# Tuning a minibinder against a Weissella FeS cluster biogenesis domain-containing protein

The target is an FeS cluster biogenesis domain-containing protein from Weissella.

Target sequence: MEIIFSDKAKARIERDLMPGKVLVLDFDDGVGPFSDAATCTLDVSFNLLVVDPDELTKDFDTTITSNLGDVYIKEYAKNQMDEHMRMDLDKYLRFQLTSDSGMLDPNITLLVH

Starting minibinder: GPISNEELLRQLAEMLRRYPSYESVRSIAEEYLALVAARGDQDLRREFFRIFNPFLAEARARQ

Predicted structure:
């Protein structure tokens, strides 16, 4: 399972991905330290995060590969992902997660901790 | 009195297996998510999504 960040997405993330920081792709279901989801909704989406490794809880137990290094996820979030994914950045600085099956999430926010 | 967290999750899984249409899966999960949220238990919420996510993925694939 992998994510390929586009040149624009990579450039934007690299501005904040300082040595020692890690990437997280958080399926924001209300679980974990990075959640902002409403407690009573099933309409959840992904957030992309740059964090210190010591902020990772046991919920972030799995990595996937990328052209920016390992990306931490909650293992069960794989059910919302595909084997080969792309992360793009549009002119409005919104990230999009896509795969061969189509659009997985049209509006992902980058959060820097 | 109120059912245990374990029984709540067992009932959720049973209902999702019994009524696998996309509409049913979402409707059942919304009802049970409200019960889970009312308990304020983050471990329970984690287990709710661990159970629910495969059923949603399967139901989407059949849609």
């Amino acid at each position: 399972m992998e994510i390929i960040f586009s040149d624009k997405a990579k450039a934007r993330i690299e501005r904040d991905l300082m040595p020692g920081k890690v990437l997280v792709l958080d399926f924001d279901d209300g679980v974990g330290p990075f959640s902002d989801a409403a407690t009573c909704t099933l309409d959840v989406s992904f957030n992309l995060l740059v964090v210190d490794p010591d902020e990772l809880t046991k919920d972030f137990d799995t990595t996937i590969t990328s052209n920016l290094g390992d990306v931490y996820i909650k293992e069960y979030a794989k059910n919302q992902m595909d084997e080969h994914m792309r992360m793009d950045l549009d002119k409005y600085l919104r990230f999009q997660l896509t795969s061969d099956s189509g659009m997985l999430d049209p509006n992902i926010t980058l959060l820097v901790h | 009195g109120p059912i245990s967290n374990e029984e709540l999750l067992r009932q959720l899984a049973e209902m999702l297996r019994r009524y696998p249409s996309y509409e049913s899966v979402r409707s059942i999960a919304e009802e049970y998510l409200a019960l889970v949220a009312a308990r304020g238990d983050q471990d329970l919420r984690r287990e709710f999504f661990r159970i629910f996510n495969p059923f949603l993925a399967e139901a989407r694939a059949r849609q």

Every structure and binding change described here comes from a computational model, and none has been observed in an experiment.

## Binder helices 2 and 3

Trial 1: what happens when R46->M removes a positive charge from binder helix 3?

Prediction: The swap is expected to hurt. Neither the starting design nor the variant settles into a reliable position on the target, so contacts cannot explain the difference. The starting design remains the incumbent, the design to beat.

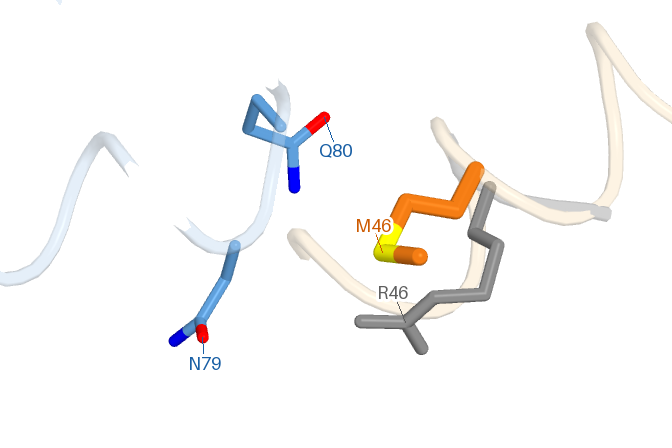
R46->M near target N79 and Q80, with the old binder laid onto the new pose; close-ups show the old side chain in gray, the new one in orange and target residues in blue. Only one of the repeated predictions is pictured each time, with dashes for its possible hydrogen bonds; only those that persist from model to model count as bonds in the text.

Trial 2: how does E30->M, in binder helix 2, fare?

Prediction: Predicted affinity hardly moves. The variant does take up a defined position, with its methionine against target L42. That is a natural hydrophobic pairing, but it brings no clear advantage, and E30 stays.

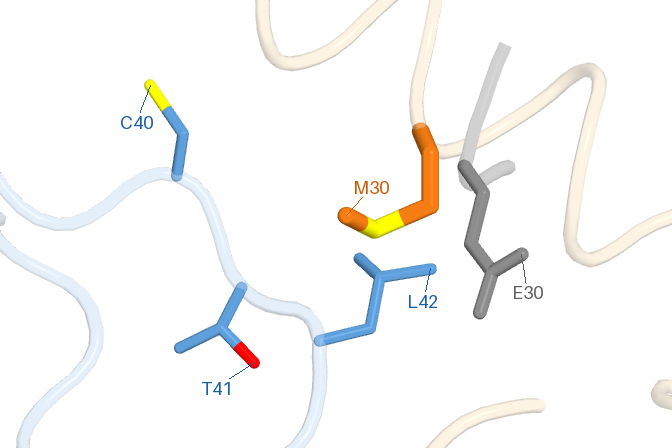
E30->M with target C40, T41 and L42.

Trial 3: what does R45->M do in binder helix 3?

Prediction: It is predicted to diminish binding. Methionine keeps much of arginine's length but lacks its charge and hydrogen-bond donors. With the placement uncertain both before and after, no particular contact can be blamed. R45 stays.

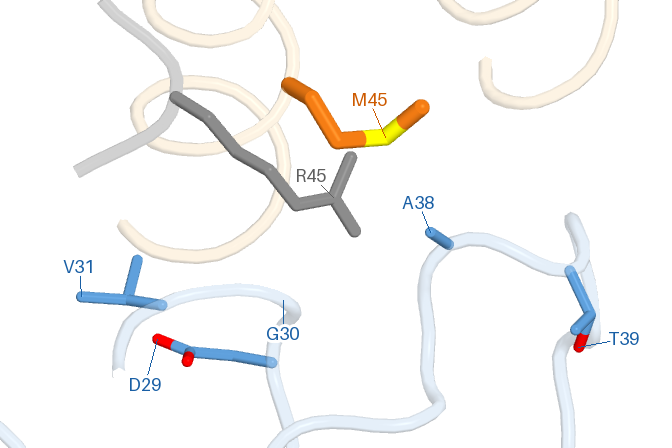
R45->M with target D29, G30, V31, A38 and T39.

Trial 4: what comes of trimming binder helix 2 with A29->G?

Prediction: The swap is predicted to stabilize the complex. The binder now has a credible pose, in which its G29 just grazes target L42. Losing a methyl group may let the helix sit closer, though so faint a contact explains little. This variant becomes the incumbent.

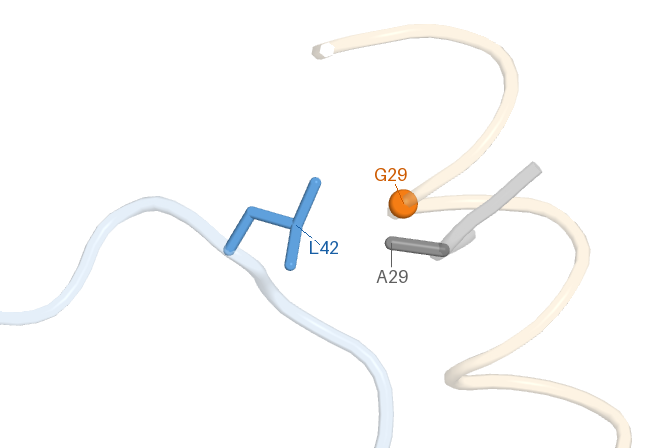
A29->G with target L42.

Trial 5: how does the same trim, A57->G, play out in binder helix 3?

Prediction: Predicted affinity falls sharply. A57 only brushes target N79, yet with glycine there the binder no longer docks reliably. Glycine makes helices more flexible, which this particular design may be unable to afford, but the contact alone does not account for the drop. The incumbent keeps A57.

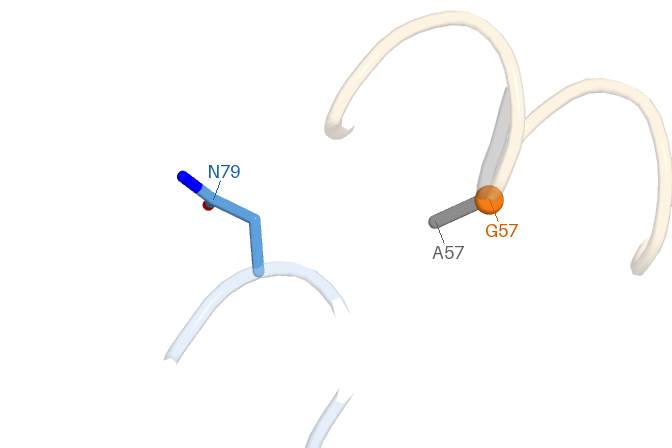
A57->G with target N79, the variant laid onto the earlier design's pose.

## Around target Y76, Q80 and L42

Trial 6: what do F49->W and L56->I do together in binder helix 3?

Prediction: The pair is predicted to boost binding. F49 sits against target F27, D29, V44 and Y76. Tryptophan keeps those neighbors, reaches target L42 too, and hydrogen-bonds to the D29 backbone. Its larger ring and NH group seem suited to a hydrophobic site with a polar edge. I56 lightly touches target Q80, whereas L56 has no lasting contact.

Elsewhere, binder Q42, R45 and N53 gain hydrogen bonds to the target backbone at G32, A37 and Y76, respectively. Binder R46 leaves target Y76, and binder R50 loses its salt bridge to target E75. Neither swap is tested alone, so the credit cannot be divided. Both carry forward.

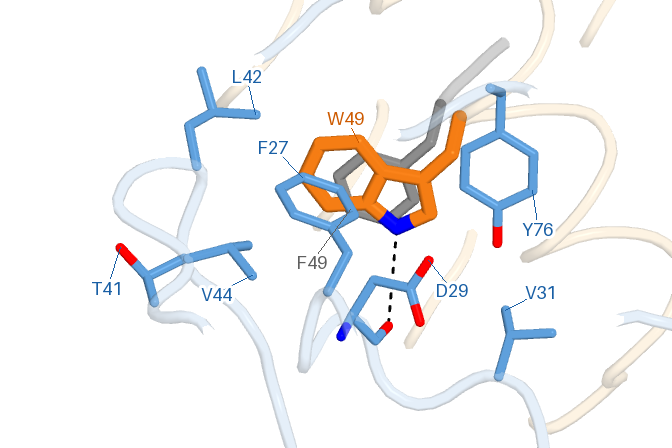
F49->W with target F27, D29, V31, T41, L42, V44 and Y76.

Trial 7: does it matter if R60->K exchanges one positive side chain for another in binder helix 3?

Prediction: Binding is expected to stay about the same. Arginine hydrogen-bonds to target Q80, while the shorter lysine only skims it, and binder N53 also stops packing against Q80. Those contacts appear dispensable in this design. With nothing gained, R60 stays.

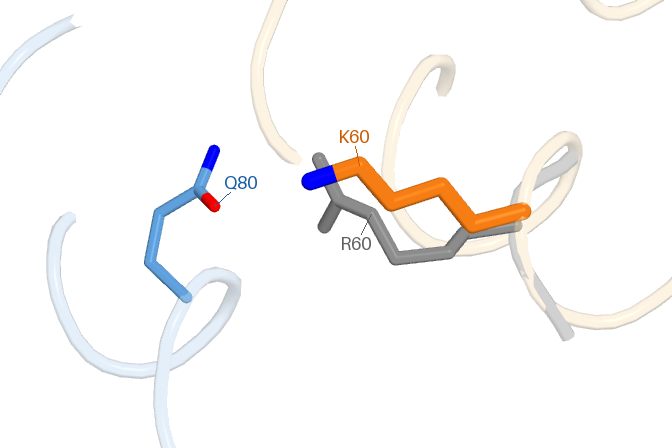
R60->K with target Q80.

Trial 8: how do L33->E and A34->V fare together in binder helix 2?

Prediction: They are predicted to destabilize the complex. L33 lies across target C40, T41 and L42, but glutamate holds on to L42 alone. V34 loses alanine's light touch on C40. Binder R45 also gives up its bonds to the backbone of target A37 and T39, and binder F48 comes away from L42.

A charge in place of a well-packed leucine is a plausible cause, although valine, a poorer helix former than alanine, could contribute. Both swaps are dropped.

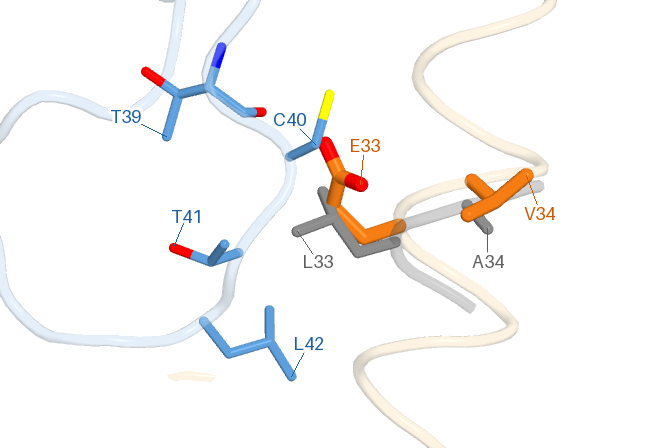
L33->E and A34->V with target T39, C40, T41 and L42.

## The target loop from D29 to V44

Trial 9: what is the effect of a bulkier side chain in binder helix 2, A37->V?

Prediction: Predicted affinity is essentially unchanged. Binder A37 makes glancing contact with target T39 and C40. Valine rests more fully on C40, while binder N53 loses its packing against target Q80. Extra bulk here seems to earn little, and the alanine stays.

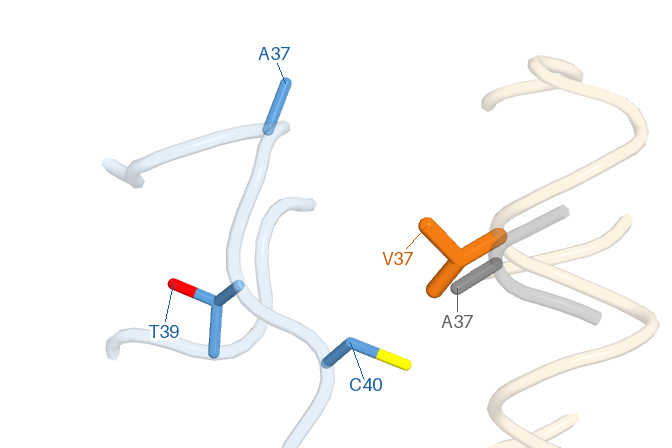
Binder A37->V with target A37, T39 and C40.

Trial 10: what follows when Q42->E adds a negative charge to binder helix 3?

Prediction: This swap is expected to help. Glutamine hydrogen-bonds to the backbone of target G30 and G32. Glutamate keeps the G32 bond, loses the G30 bond and packs against target V31. It also lies near target D59, a like charge.

A carboxylate is a good acceptor for a backbone NH, which may outweigh that repulsion, but the contacts give no clear-cut explanation. E42 joins the incumbent.

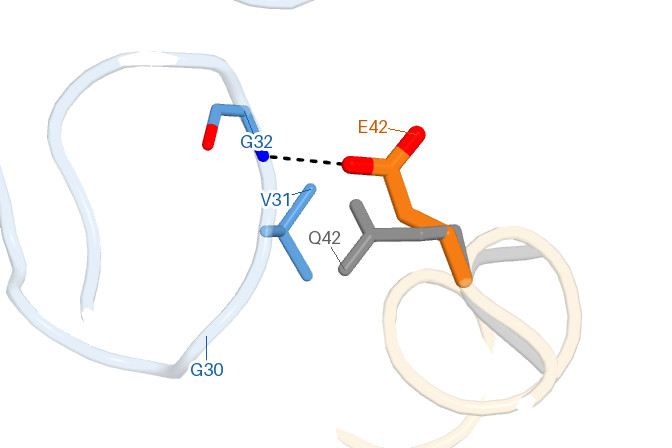
Q42->E with target G30, V31 and G32.

Trial 11: what does an added hydroxyl, F52->Y, do in binder helix 3?

Prediction: It is expected neither to help nor to hurt. Both rings lean on target L42, and the hydroxyl finds no hydrogen-bond partner on the target. Binder R45 loses its packing against target V31. The shared aromatic ring probably does the work, and F52 is retained.

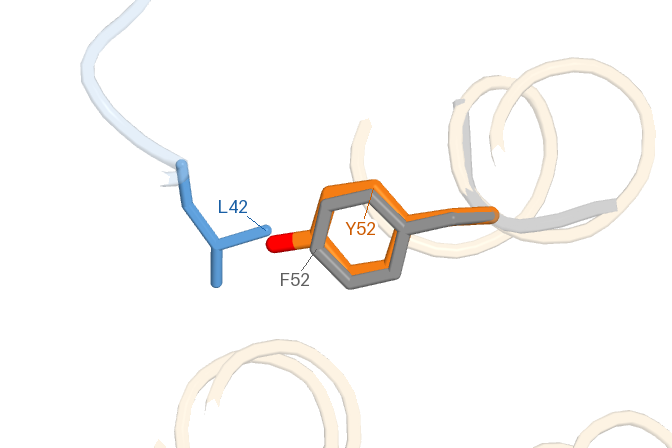
F52->Y with target L42.

Trial 12: how does the short, polar replacement R46->N fare in binder helix 3?

Prediction: The swap is predicted to diminish binding greatly. In the incumbent, R46 runs along target V31 and forms a salt bridge with target D59. Asparagine has neither the reach nor the charge, and the variant has no dependable pose. Since methionine also falls short in trial 1, the positive charge probably matters beyond length alone. R46 stays.

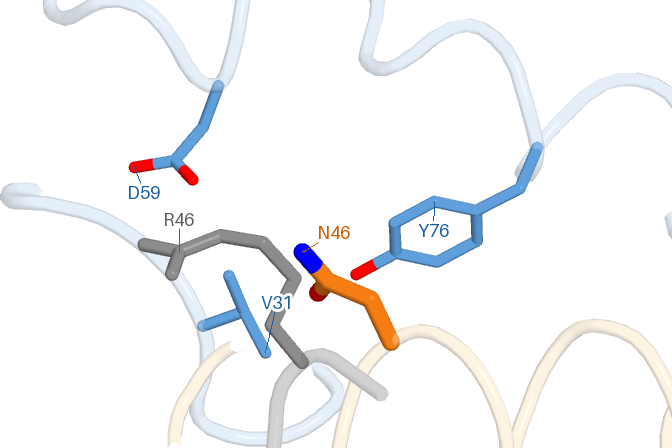
R46->N with target V31, D59 and Y76.

## The target helix around N79

Trial 13: what happens with P54->H in binder helix 3?

Prediction: Predicted affinity rises. Proline packs against target N79, whereas histidine scarcely reaches it, and binder N53 loses its own packing on N79. Direct contacts therefore do not explain the gain. Proline lacks the backbone NH that a helix uses for hydrogen bonding, so replacing it may give a more regular helix. H54 is carried forward.

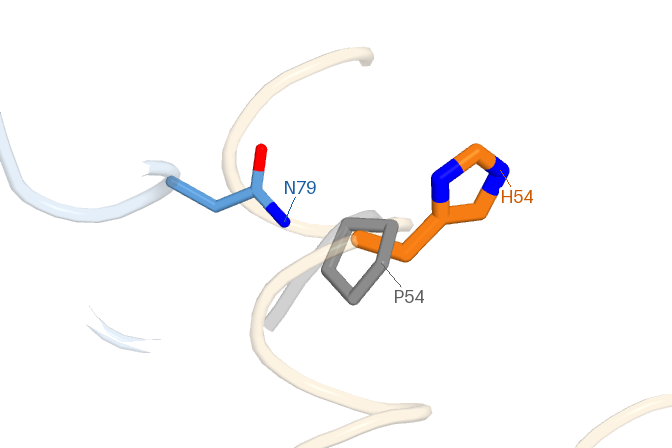
P54->H with target N79.

Trial 14: what about N53->D, which keeps the shape but adds a charge in binder helix 3?

Prediction: The complex is predicted to be strongly destabilized. N53 packs against target F27 and Q80, and hydrogen-bonds to Q80 and the backbone of Y76. Aspartate keeps the Q80 contacts and picks up N79, but loses F27 and the Y76 bond.

Asparagine's amide can donate a hydrogen bond to a backbone carbonyl, which a charged aspartate cannot. That difference, plus the cost of placing a charge beside F27, is the likely reason. N53 stays.

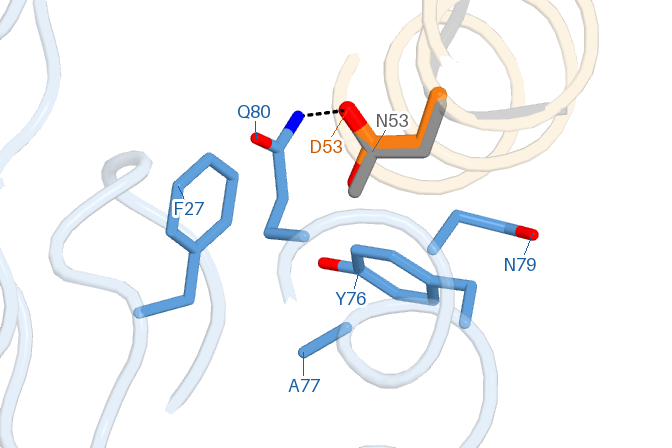
N53->D with target F27, Y76, A77, N79 and Q80.

Trial 15: how does A57->G fare in the current incumbent?

Prediction: This time it is predicted to boost binding. Alanine packs against target N79, while glycine makes only slight contact. Binder N53 now packs against target Y76, and binder R60 trades its hydrogen bond to target Q80 for bonds to the backbone of N79 and M81.

The missing methyl may let these neighbors settle closer. The same swap is expected to hurt badly in trial 5, so its value evidently depends on the surrounding sequence. Perhaps the helix tolerates glycine once P54 is gone, though no trial isolates that. G57 enters the incumbent.

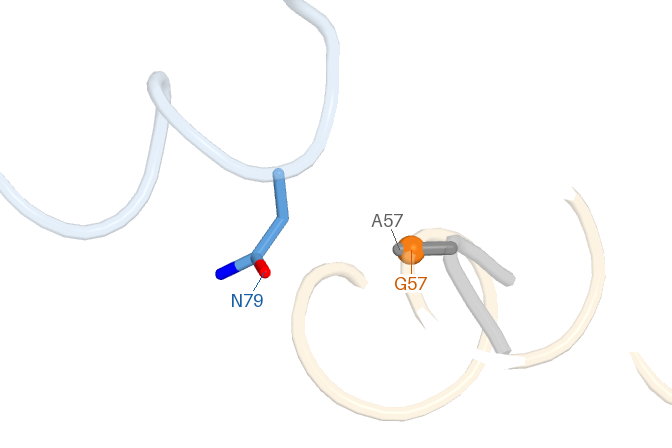
A57->G with target N79.

## Target G30, T39 and Y76

Trial 16: what does reversing a charge with R45->E do in binder helix 3?

Prediction: It is expected to hurt severely. R45 hydrogen-bonds to the backbone of target D29, A37 and T39 while lying against G30 and V31. With glutamate, no trustworthy pose remains. Arginine's guanidinium group can donate to several backbone carbonyls at once. Neither glutamate nor the methionine of trial 3 can do so, which probably explains both losses. R45 stays.

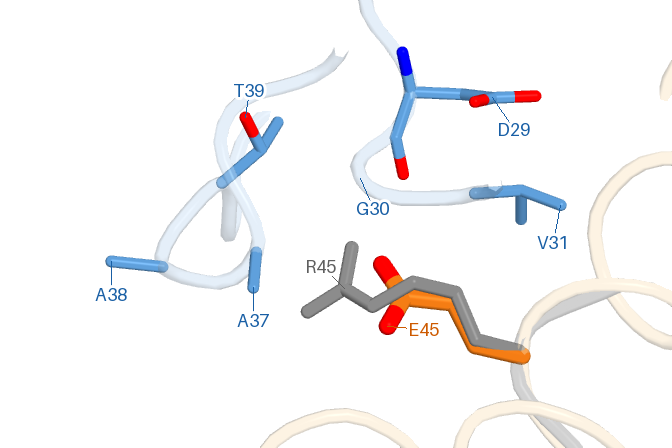
R45->E with target D29, G30, V31, A37, A38 and T39, the variant laid onto the earlier design's pose.

Trial 17: what comes of pairing A37->P in binder helix 2 with R50->A in helix 3?

Prediction: Predicted affinity holds roughly level. Proline gives up alanine's faint contacts with target T39 and C40, while A50 still packs against target Y76, as the arginine does. Binder R39 gains contact with target A37, and binder W49 loses its bond to the backbone of target D29. The swaps may each be harmless or may offset one another. Neither is kept.

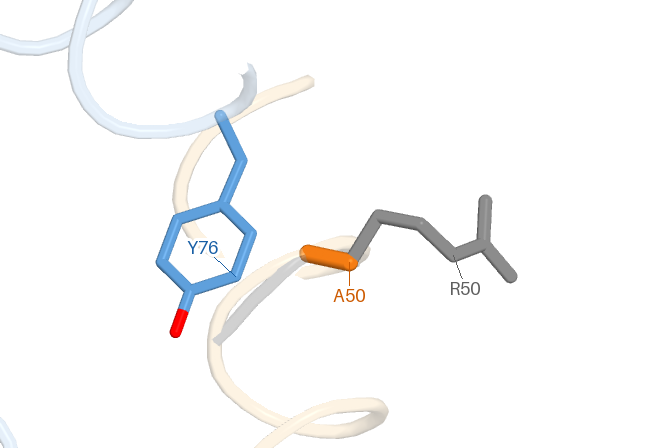
R50->A with target Y76.

## What this target wants from a binder

The best design is the one from trial 15, carrying A29->G, Q42->E, F49->W, P54->H, L56->I and A57->G. It has a confidently modelled interface and is predicted to bind far better than the start.

Final sequence: GPISNEELLRQLAEMLRRYPSYESVRSIGEEYLALVAARGDEDLRREFWRIFNHFIGEARARQ

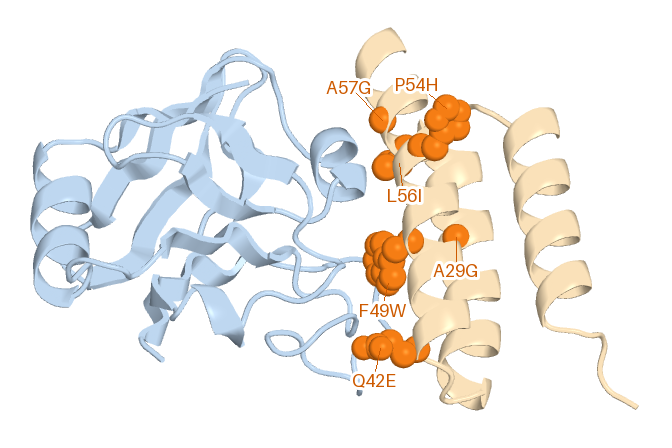
The whole final complex, with the target in pale blue, the binder in pale orange and the side chains that differ from the start as orange spheres.

The predictions favor a hydrophobic center built around target L42. Binder L33, F48, W49 and F52 all lie against it, as does E30. Tryptophan at 49, adopted together with I56, also spans target F27, D29, V44 and Y76. Either phenylalanine or tyrosine serves at binder position 52, while charge at 33 looks risky, although it is tested only alongside another swap.

Around that center, the predictions favor polar side chains matched to the target's backbone: arginine at binder 45 for the D29 to T39 loop, glutamate at 42 for G32, and asparagine at 53 for Y76. Arginine at binder 46 pairs with target D59, despite the nearby positive charge of target K58. The final model also has salt bridges from binder R26 to target D43 and from binder R60 to target D82, though neither is tested directly.

Glycine is favored at binder 29 and histidine over proline at 54, while glycine at 57 pays off only in the later design. Binder positions 37 and 50 appear permissive. Above all, the predictions argue against removing the arginines at 45 and 46 or turning N53 into an acid.